# Substitutions in a minibinder against chorismate mutase

The target was chorismate mutase from Cyanophyceae.

Target sequence: MKFKSASVGIGLSVLSNLFYLGALSTPLVNSQRVLAQEVAASCPLPPEIAVTFLDSKCEAVKLERPQKFYRYYSSSTNKFGRYLTTNRYKTNVEVIRNLALNQEWGNQATTILKVTVPAGTTVYQGIVAPQTPAQCYPGGGQQTFIQDTRDPNIKWNDVGNLKIEAFSCP

Starting binder sequence: MSPEVKRLMRLLRRYFSPEEIEERIAEGMRTSEGAQEFKQAMKERMPDVDPEELKKALLLITPIMAGGQ

Co-folded model of the target and the binder:
Amino acid sequence: MKFKSASVGIGLSVLSNLFYLGALSTPLVNSQRVLAQEVAASCPLPPEIAVTFLDSKCEAVKLERPQKFYRYYSSSTNKFGRYLTTNRYKTNVEVIRNLALNQEWGNQATTILKVTVPAGTTVYQGIVAPQTPAQCYPGGGQQTFIQDTRDPNIKWNDVGNLKIEAFSCP
Amino acid sequence: MSPEVKRLMRLLRRYFSPEEIEERIAEGMRTSEGAQEFKQAMKERMPDVDPEELKKALLLITPIMAGGQ
Repeated sequence: MKFKSASVGIGLSVLSNLFYLGALSTPLVNSQRVLAQEVAASCPLPPEIAVTFLDSKCEAVKLERPQKFYRYYSSSTNKFGRYLTTNRYKTNVEVIRNLALNQEWGNQATTILKVTVPAGTTVYQGIVAPQTPAQCYPGGGQQTFIQDTRDPNIKWNDVGNLKIEAFSCP
Repeated sequence: MSPEVKRLMRLLRRYFSPEEIEERIAEGMRTSEGAQEFKQAMKERMPDVDPEELKKALLLITPIMAGGQ
């Protein structure tokens, strides 16, 4: 089970930045709008995807030019997934830990894939949230999510293999 | 593969060929529509499975189709 960062536990984010009256930022930060914006606008994706980002925070970015990302995979089944990264890693253990790849779900991270996403695509970027147990899956890597990998203008190129080290999650 | 995932795959193979399971997981990783189609196929083809067992299977297949995250 992915867990959401602790920021969701207290839904009333009323502490700082409550009201901007007269002319400060108060109209933009009333408590009702701040709560809705903190939950929904912090990552405009369905909750089950948003929780994979640290603090459920992500930024929608429309690419102005083609952009290269990486994906790490281990089988044809998990090759063309929607979760990408800007980060080039060298070992399977680095990938598993930084991208919080829970090993129960089948991606052993053996192969390096370059993913070139075309201009005009909206991507969602942020930091990988930890998974349970966090000592095995601390997260902290960069995450780029795309909604649909069937776009024929996305290019997928194998560019090598990770160095395989033993991974243990007692 | 975890014991829960092994049990899930054993359950699915009673109703889907190995090739179909792999294809449907792969499509679910690519789009939300693919993921929903596989879950719907599970509901339609597995009416004799205990409802709680089916519910657990649907819950477990969801993160599998989320691509390892």

Every structure and outcome here came from a computational prediction, not a laboratory measurement.

## Step 1: Ser2Tyr, Glu22His and Arg30Ser

With Ser2Tyr, Glu22His and Arg30Ser, the design was expected to be a far weaker binder than the starting incumbent. Originally, binder Ser2 touched target Glu104, Glu22 hydrogen-bonded to target Thr77, and Arg30 lay against target Phe80, Thr149 and Arg150. The variant could not be placed reliably, and no single substitution could be blamed.

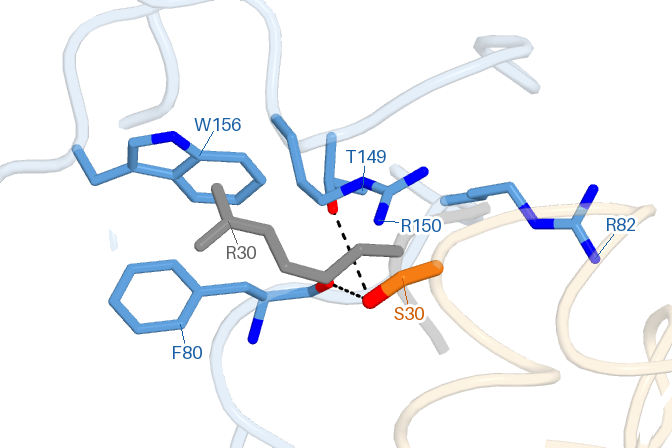
Arg30Ser, with the old side chain gray, the new one orange, and target residues including Phe80, Thr149 and Arg150 blue. Only one of the repeated predictions is pictured each time, with dashes for its possible hydrogen bonds; the text goes by what most predictions agree on, which may be fewer bonds.

## Step 2: Pro63Lys

Pro63Lys, in helix 4, left predicted binding about the same, so the incumbent stayed. Lysine rested against target Trp105 as proline had, although the binder shifted and its Glu22 stopped packing against target Thr77.

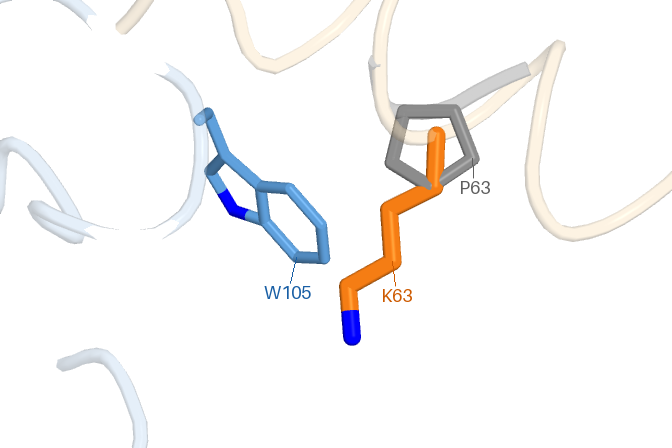
Pro63Lys beside target Trp105, with the old binder overlaid on the new pose.

## Step 3: Ser32Asp

Ser32Asp, in helix 3, was expected to give a stronger binder and was carried forward. Serine's hydrogen bond to target Arg82 became a salt bridge. Pairing opposite charges probably outweighed the packing lost between binder Glu22 and target Thr77.

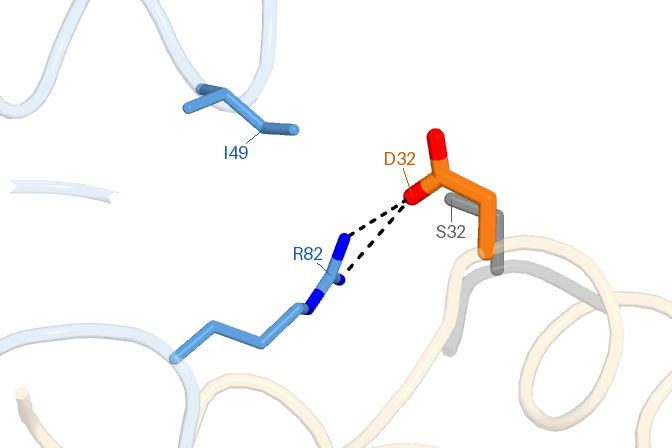
Ser32Asp with target Ile49 and Arg82.

## Step 4: Arg30Trp

A far weaker binder was expected from Arg30Trp, in helix 2. Arginine had packed against target Phe80 and Arg150 and hydrogen-bonded to Thr149, whereas the variant had no dependable pose. A rigid, bulky ring may have been a poor replacement for a flexible, charged chain.

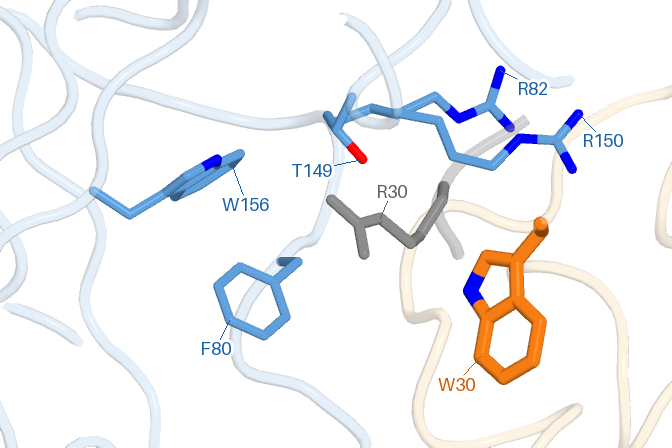
Arg30Trp overlaid on the earlier pose, near target Phe80, Thr149 and Arg150.

## Step 5: Pro63Lys

Tried on the incumbent carrying Asp32, Pro63Lys was expected to make a weaker binder and was dropped. Proline's contact with target Trp105 vanished, and lysine found no lasting partner. In the shifted pose, new hydrogen bonds from binder Ala66 and Gln69 to target Tyr83 apparently did not compensate.

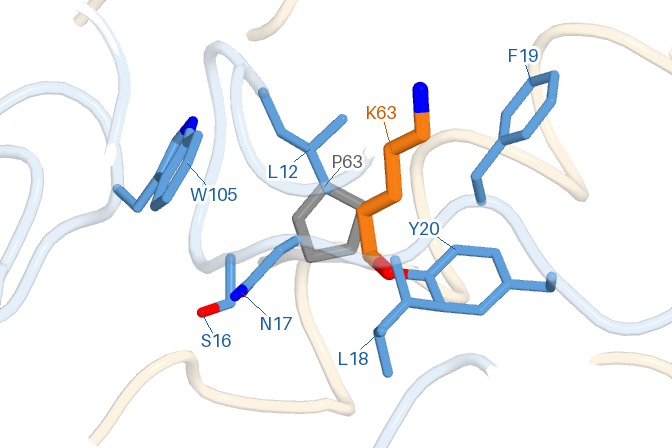
Pro63Lys with target residues including Phe19, Tyr20 and Trp105.

## Step 6: Arg30Asn

The Arg30Asn variant was expected to be a much weaker binder. No convincing arrangement replaced arginine's contacts with target Phe80, Thr149 and Arg150. Asparagine can form hydrogen bonds but is short and neutral, suggesting that polarity alone was insufficient.

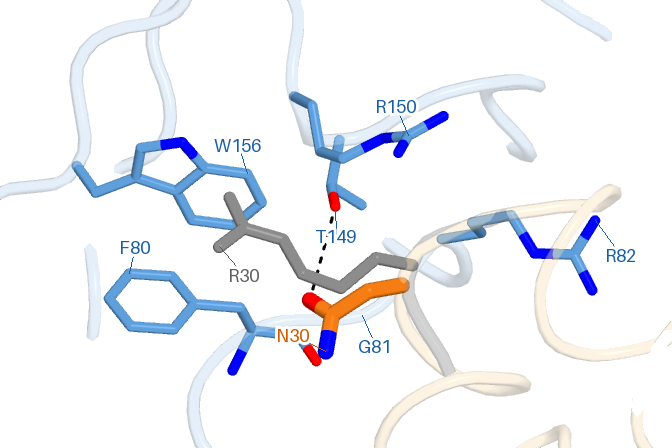
Arg30Asn near target Phe80, Thr149 and Arg150.

## Step 7: Ile25Tyr

Ile25Tyr, in helix 2, was expected to yield a far weaker binder. Isoleucine had sat against target Thr77, and with tyrosine the binder's placement became uncertain. The larger aromatic side chain may not have fitted there.

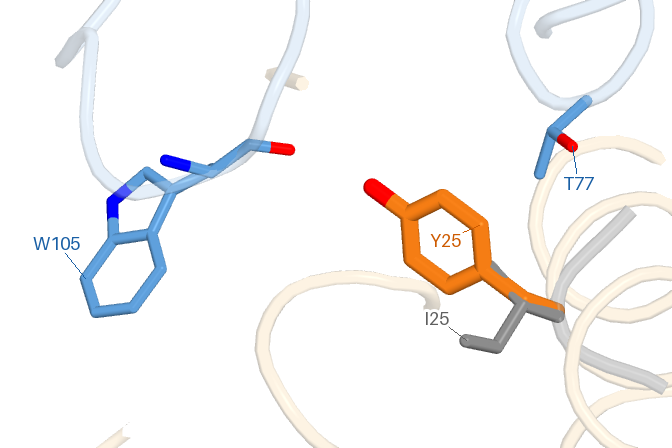
Ile25Tyr overlaid on the earlier pose, with target Thr77 and Trp105.

## Step 8: Ser2Asp, Ala26Leu and Ile64Val

Together, Ser2Asp, Ala26Leu and Ile64Val were expected to produce a much weaker binder. The original residues had contacted target Glu104, Thr77 and Trp105, respectively, but the variant gave no trustworthy complex. Charge repulsion, crowding and reduced packing were each plausible, and their effects could not be separated.

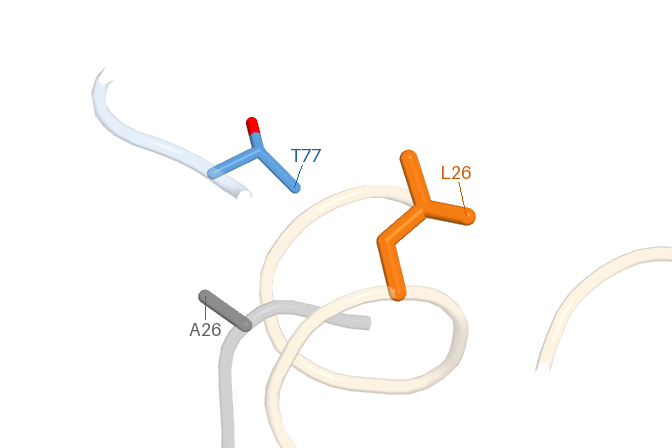
Ala26Leu overlaid on the earlier pose, beside target Thr77.

## Step 9: Met1Gln, Pro47Ser and Ala66Leu

The design with Met1Gln, Pro47Ser and Ala66Leu was expected to be a far stronger binder and became the incumbent. In the binder's tail, Ala66 had only grazed target Tyr83; Leu66 hydrogen-bonded to it through its own backbone and packed against target Glu48. Binder Gln1 just brushed target Glu104, and position 47 still had no stable partner. The pose moved, separating binder Leu60 from target Trp105. Leucine made the clearest new contacts, but the gain belonged to the three substitutions together.

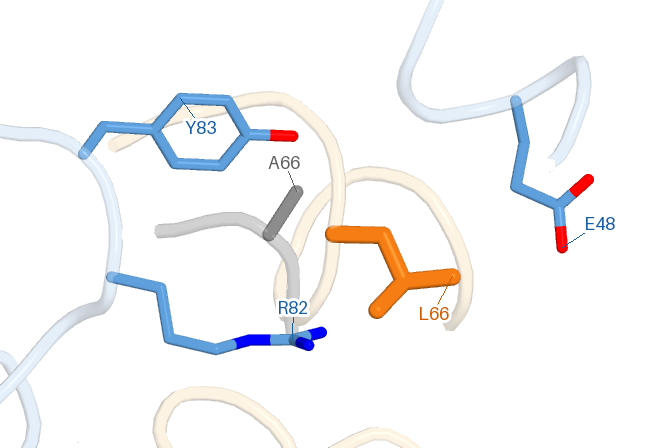
Ala66Leu with target Glu48, Arg82 and Tyr83.

## Step 10: Met29Ala

Met29Ala, in helix 2, was expected to leave a far weaker binder. Alanine kept the backbone hydrogen bond to target Arg82 but lost methionine's packing against target Asn78. The binder shifted, and its Leu66 lost the bond to target Tyr83, so the longer side chain probably helped seat it.

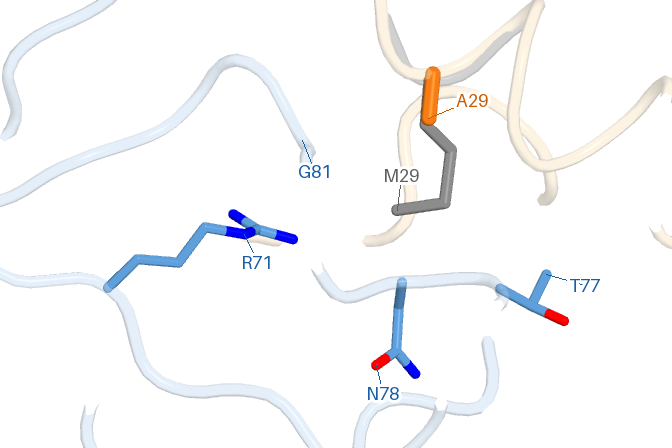
Met29Ala with target Arg71, Thr77, Asn78 and Gly81.

## Step 11: Arg30His

With Arg30His, a much weaker binder was expected. Histidine retained most of arginine's contacts, but not the side-chain hydrogen bond to the backbone of target Thr149. As the pose changed, binder Asp32 lost its salt bridge and approached the like-charged target Glu48, while binder Leu66 lost its bond to target Tyr83. Histidine's shorter reach may have pulled the interface out of register.

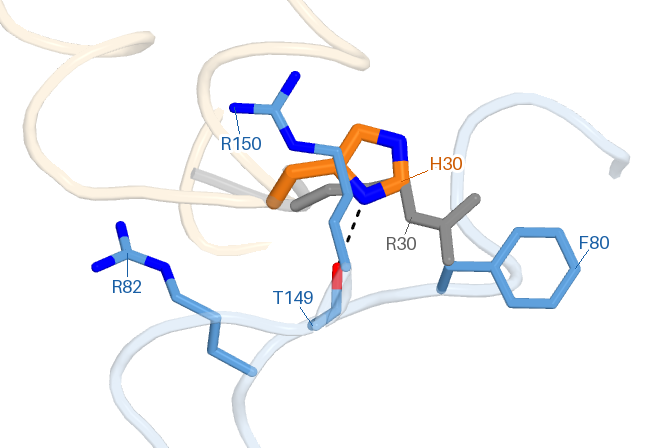
Arg30His with target Phe80, Arg82, Thr149 and Arg150.

## Step 12: Leu66Asp

Leu66Asp was expected to give a far weaker binder. Aspartate lost leucine's packing against target Glu48 and its bond to Tyr83, merely skimming target Arg82 and Tyr83. Contacts formed elsewhere as the binder moved, but its Asp32 salt bridge broke. Repulsion from Glu48 was a likely contributor.

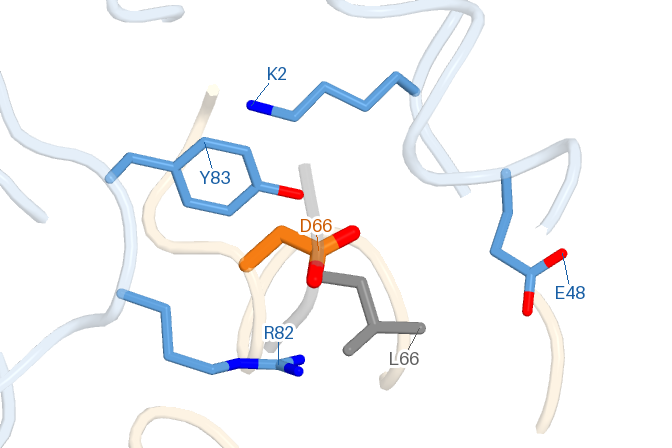
Leu66Asp near target Glu48, Arg82 and Tyr83.

## Step 13: Leu66Asn

A weaker binder was expected from Leu66Asn. Asparagine lay against target Tyr83, but leucine's hydrogen bond and its contact with target Glu48 were gone, as was the binder's Asp32 salt bridge. The penalty was milder than with aspartate, suggesting that losing nonpolar bulk and adding negative charge both carried a cost.

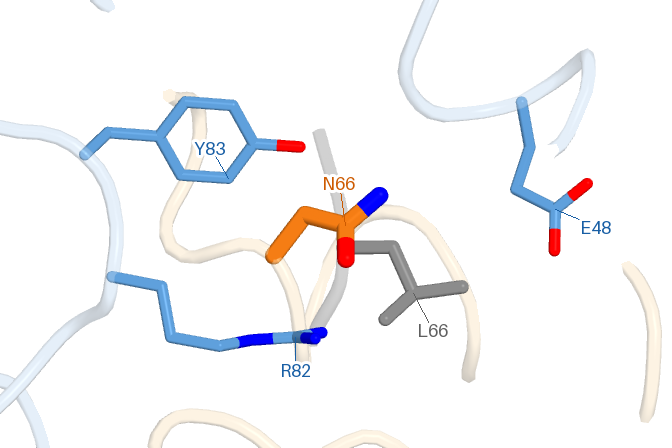
Leu66Asn with target Glu48, Arg82 and Tyr83.

## Step 14: Pro63Lys

On the incumbent from step 9, Pro63Lys was expected to make a stronger binder and was kept. Lysine gave up proline's contact with target Trp105 without finding a steady replacement, but the shifted pose added a hydrogen bond between the backbones of binder Met29 and target Arg82. Given steps 2 and 5, the benefit seemed indirect and dependent on the surrounding sequence.

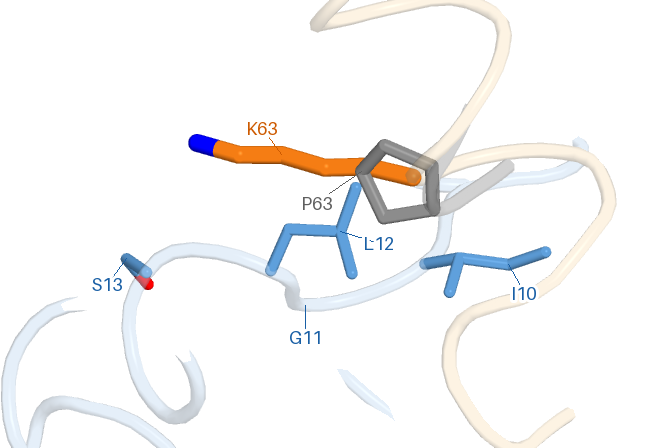
Pro63Lys with target Ile10 through Ser13, the old binder overlaid on the new pose.

## Step 15: Arg30Lys

The Arg30Lys variant was expected to be a comparable binder, and the incumbent remained. Lysine preserved packing against target Phe80 and Arg150 and the backbone-to-backbone bond with Thr149. Arginine's other Thr149 contacts disappeared, along with binder Met29's new bond. Length and positive charge therefore seemed more important than those interactions.

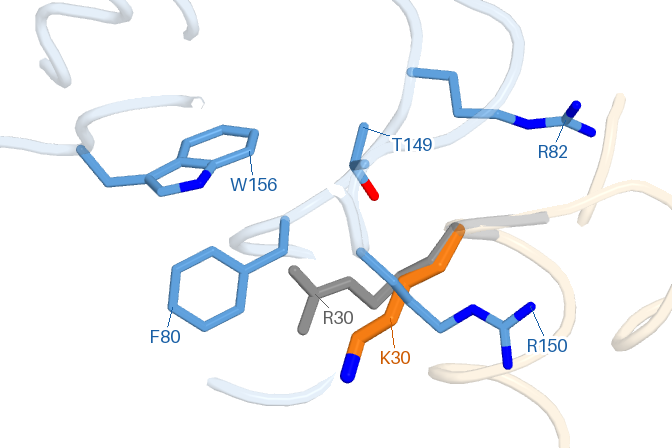
Arg30Lys near target Phe80, Thr149 and Arg150.

## Step 16: Ala26Ser

Ala26Ser, in helix 2, was expected to produce a far weaker binder. Both residues packed against target Thr77; binder Met29 lost its bond to the backbone of target Arg82, and binder Leu60 regained target Trp105. These changes did not explain so large a drop, though serine's polarity and lower helix propensity may have contributed.

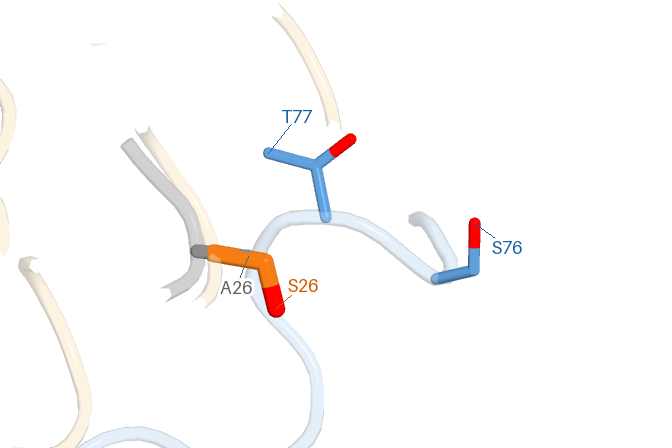
Ala26Ser with target Ser76 and Thr77.

## Step 17: Gly68Met

A much weaker binder was expected with Gly68Met, in the tail. Glycine had lightly touched target Thr52, Tyr83, Leu99 and Leu101, whereas methionine pressed against target Leu101, Asn102, Trp105 and Gln131. The pose shifted, and binder Met29 again lost a backbone bond. Glycine's small size or flexibility may have been worth more than the added packing.

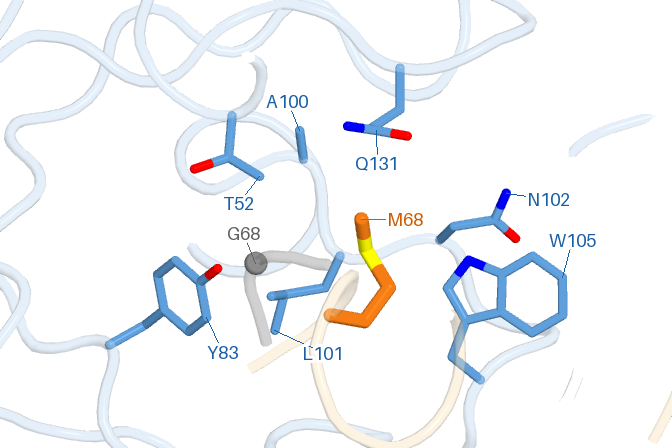
Gly68Met near target Tyr83, Leu101, Asn102, Trp105 and Gln131.

## Step 18: Ser2Gln, Leu66Tyr and Gly67Ile

Combining Ser2Gln, Leu66Tyr and Gly67Ile was expected to give a far weaker binder. Gln2 added a hydrogen bond to target Glu104, and Tyr66 kept leucine's contacts while reaching target Ile49. Ile67 traded glycine's faint contacts with target Thr52 and Gln131 for one with Glu48. The binder moved, but the contacts did not explain the loss or single out a substitution.

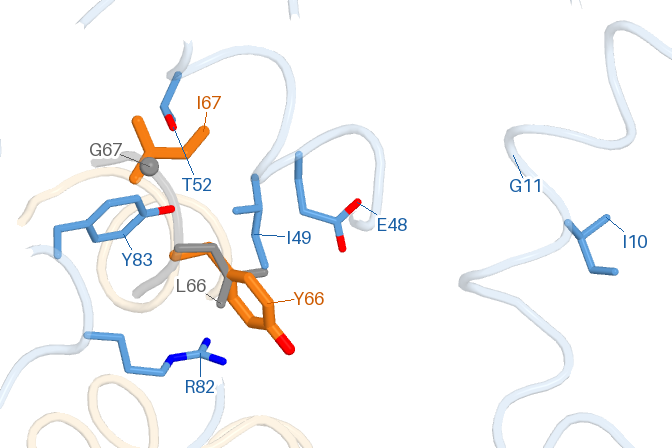
Leu66Tyr and Gly67Ile near target Glu48, Ile49, Thr52 and Tyr83.

## Final design

The best design was the incumbent from step 14, carrying Met1Gln, Ser32Asp, Pro47Ser, Pro63Lys and Ala66Leu. It had a confidently modelled interface and was expected to be a far stronger binder than the start.

Final binder sequence: QSPEVKRLMRLLRRYFSPEEIEERIAEGMRTDEGAQEFKQAMKERMSDVDPEELKKALLLITKIMLGGQ

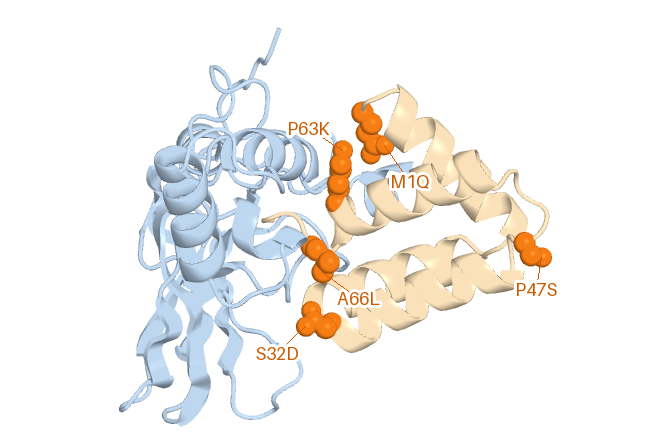
The final complex, with the target pale blue, the binder pale orange and the substituted side chains as orange spheres.

## What the predictions favored

Helix 2 and the residues just after it carried much of the interface. The predictions favored a long, positive side chain, arginine or lysine, at binder position 30 against target Phe80, Thr149 and Arg150. They also favored aspartate at 32 opposite target Arg82, methionine at 29 against target Asn78, and nonpolar Ile25 and Ala26 against target Thr77.

In the binder's tail, they preferred leucine at 66, beside target Glu48 and Tyr83, and glycine at 68. Lysine at 63 helped only once the step 9 substitutions were present.

They disfavored short or aromatic residues at binder position 30, tyrosine at 25, serine at 26, alanine at 29, aspartate or asparagine at 66, and methionine's bulk at 68. Extra local contacts did not ensure stronger predicted binding when the rest of the binder moved.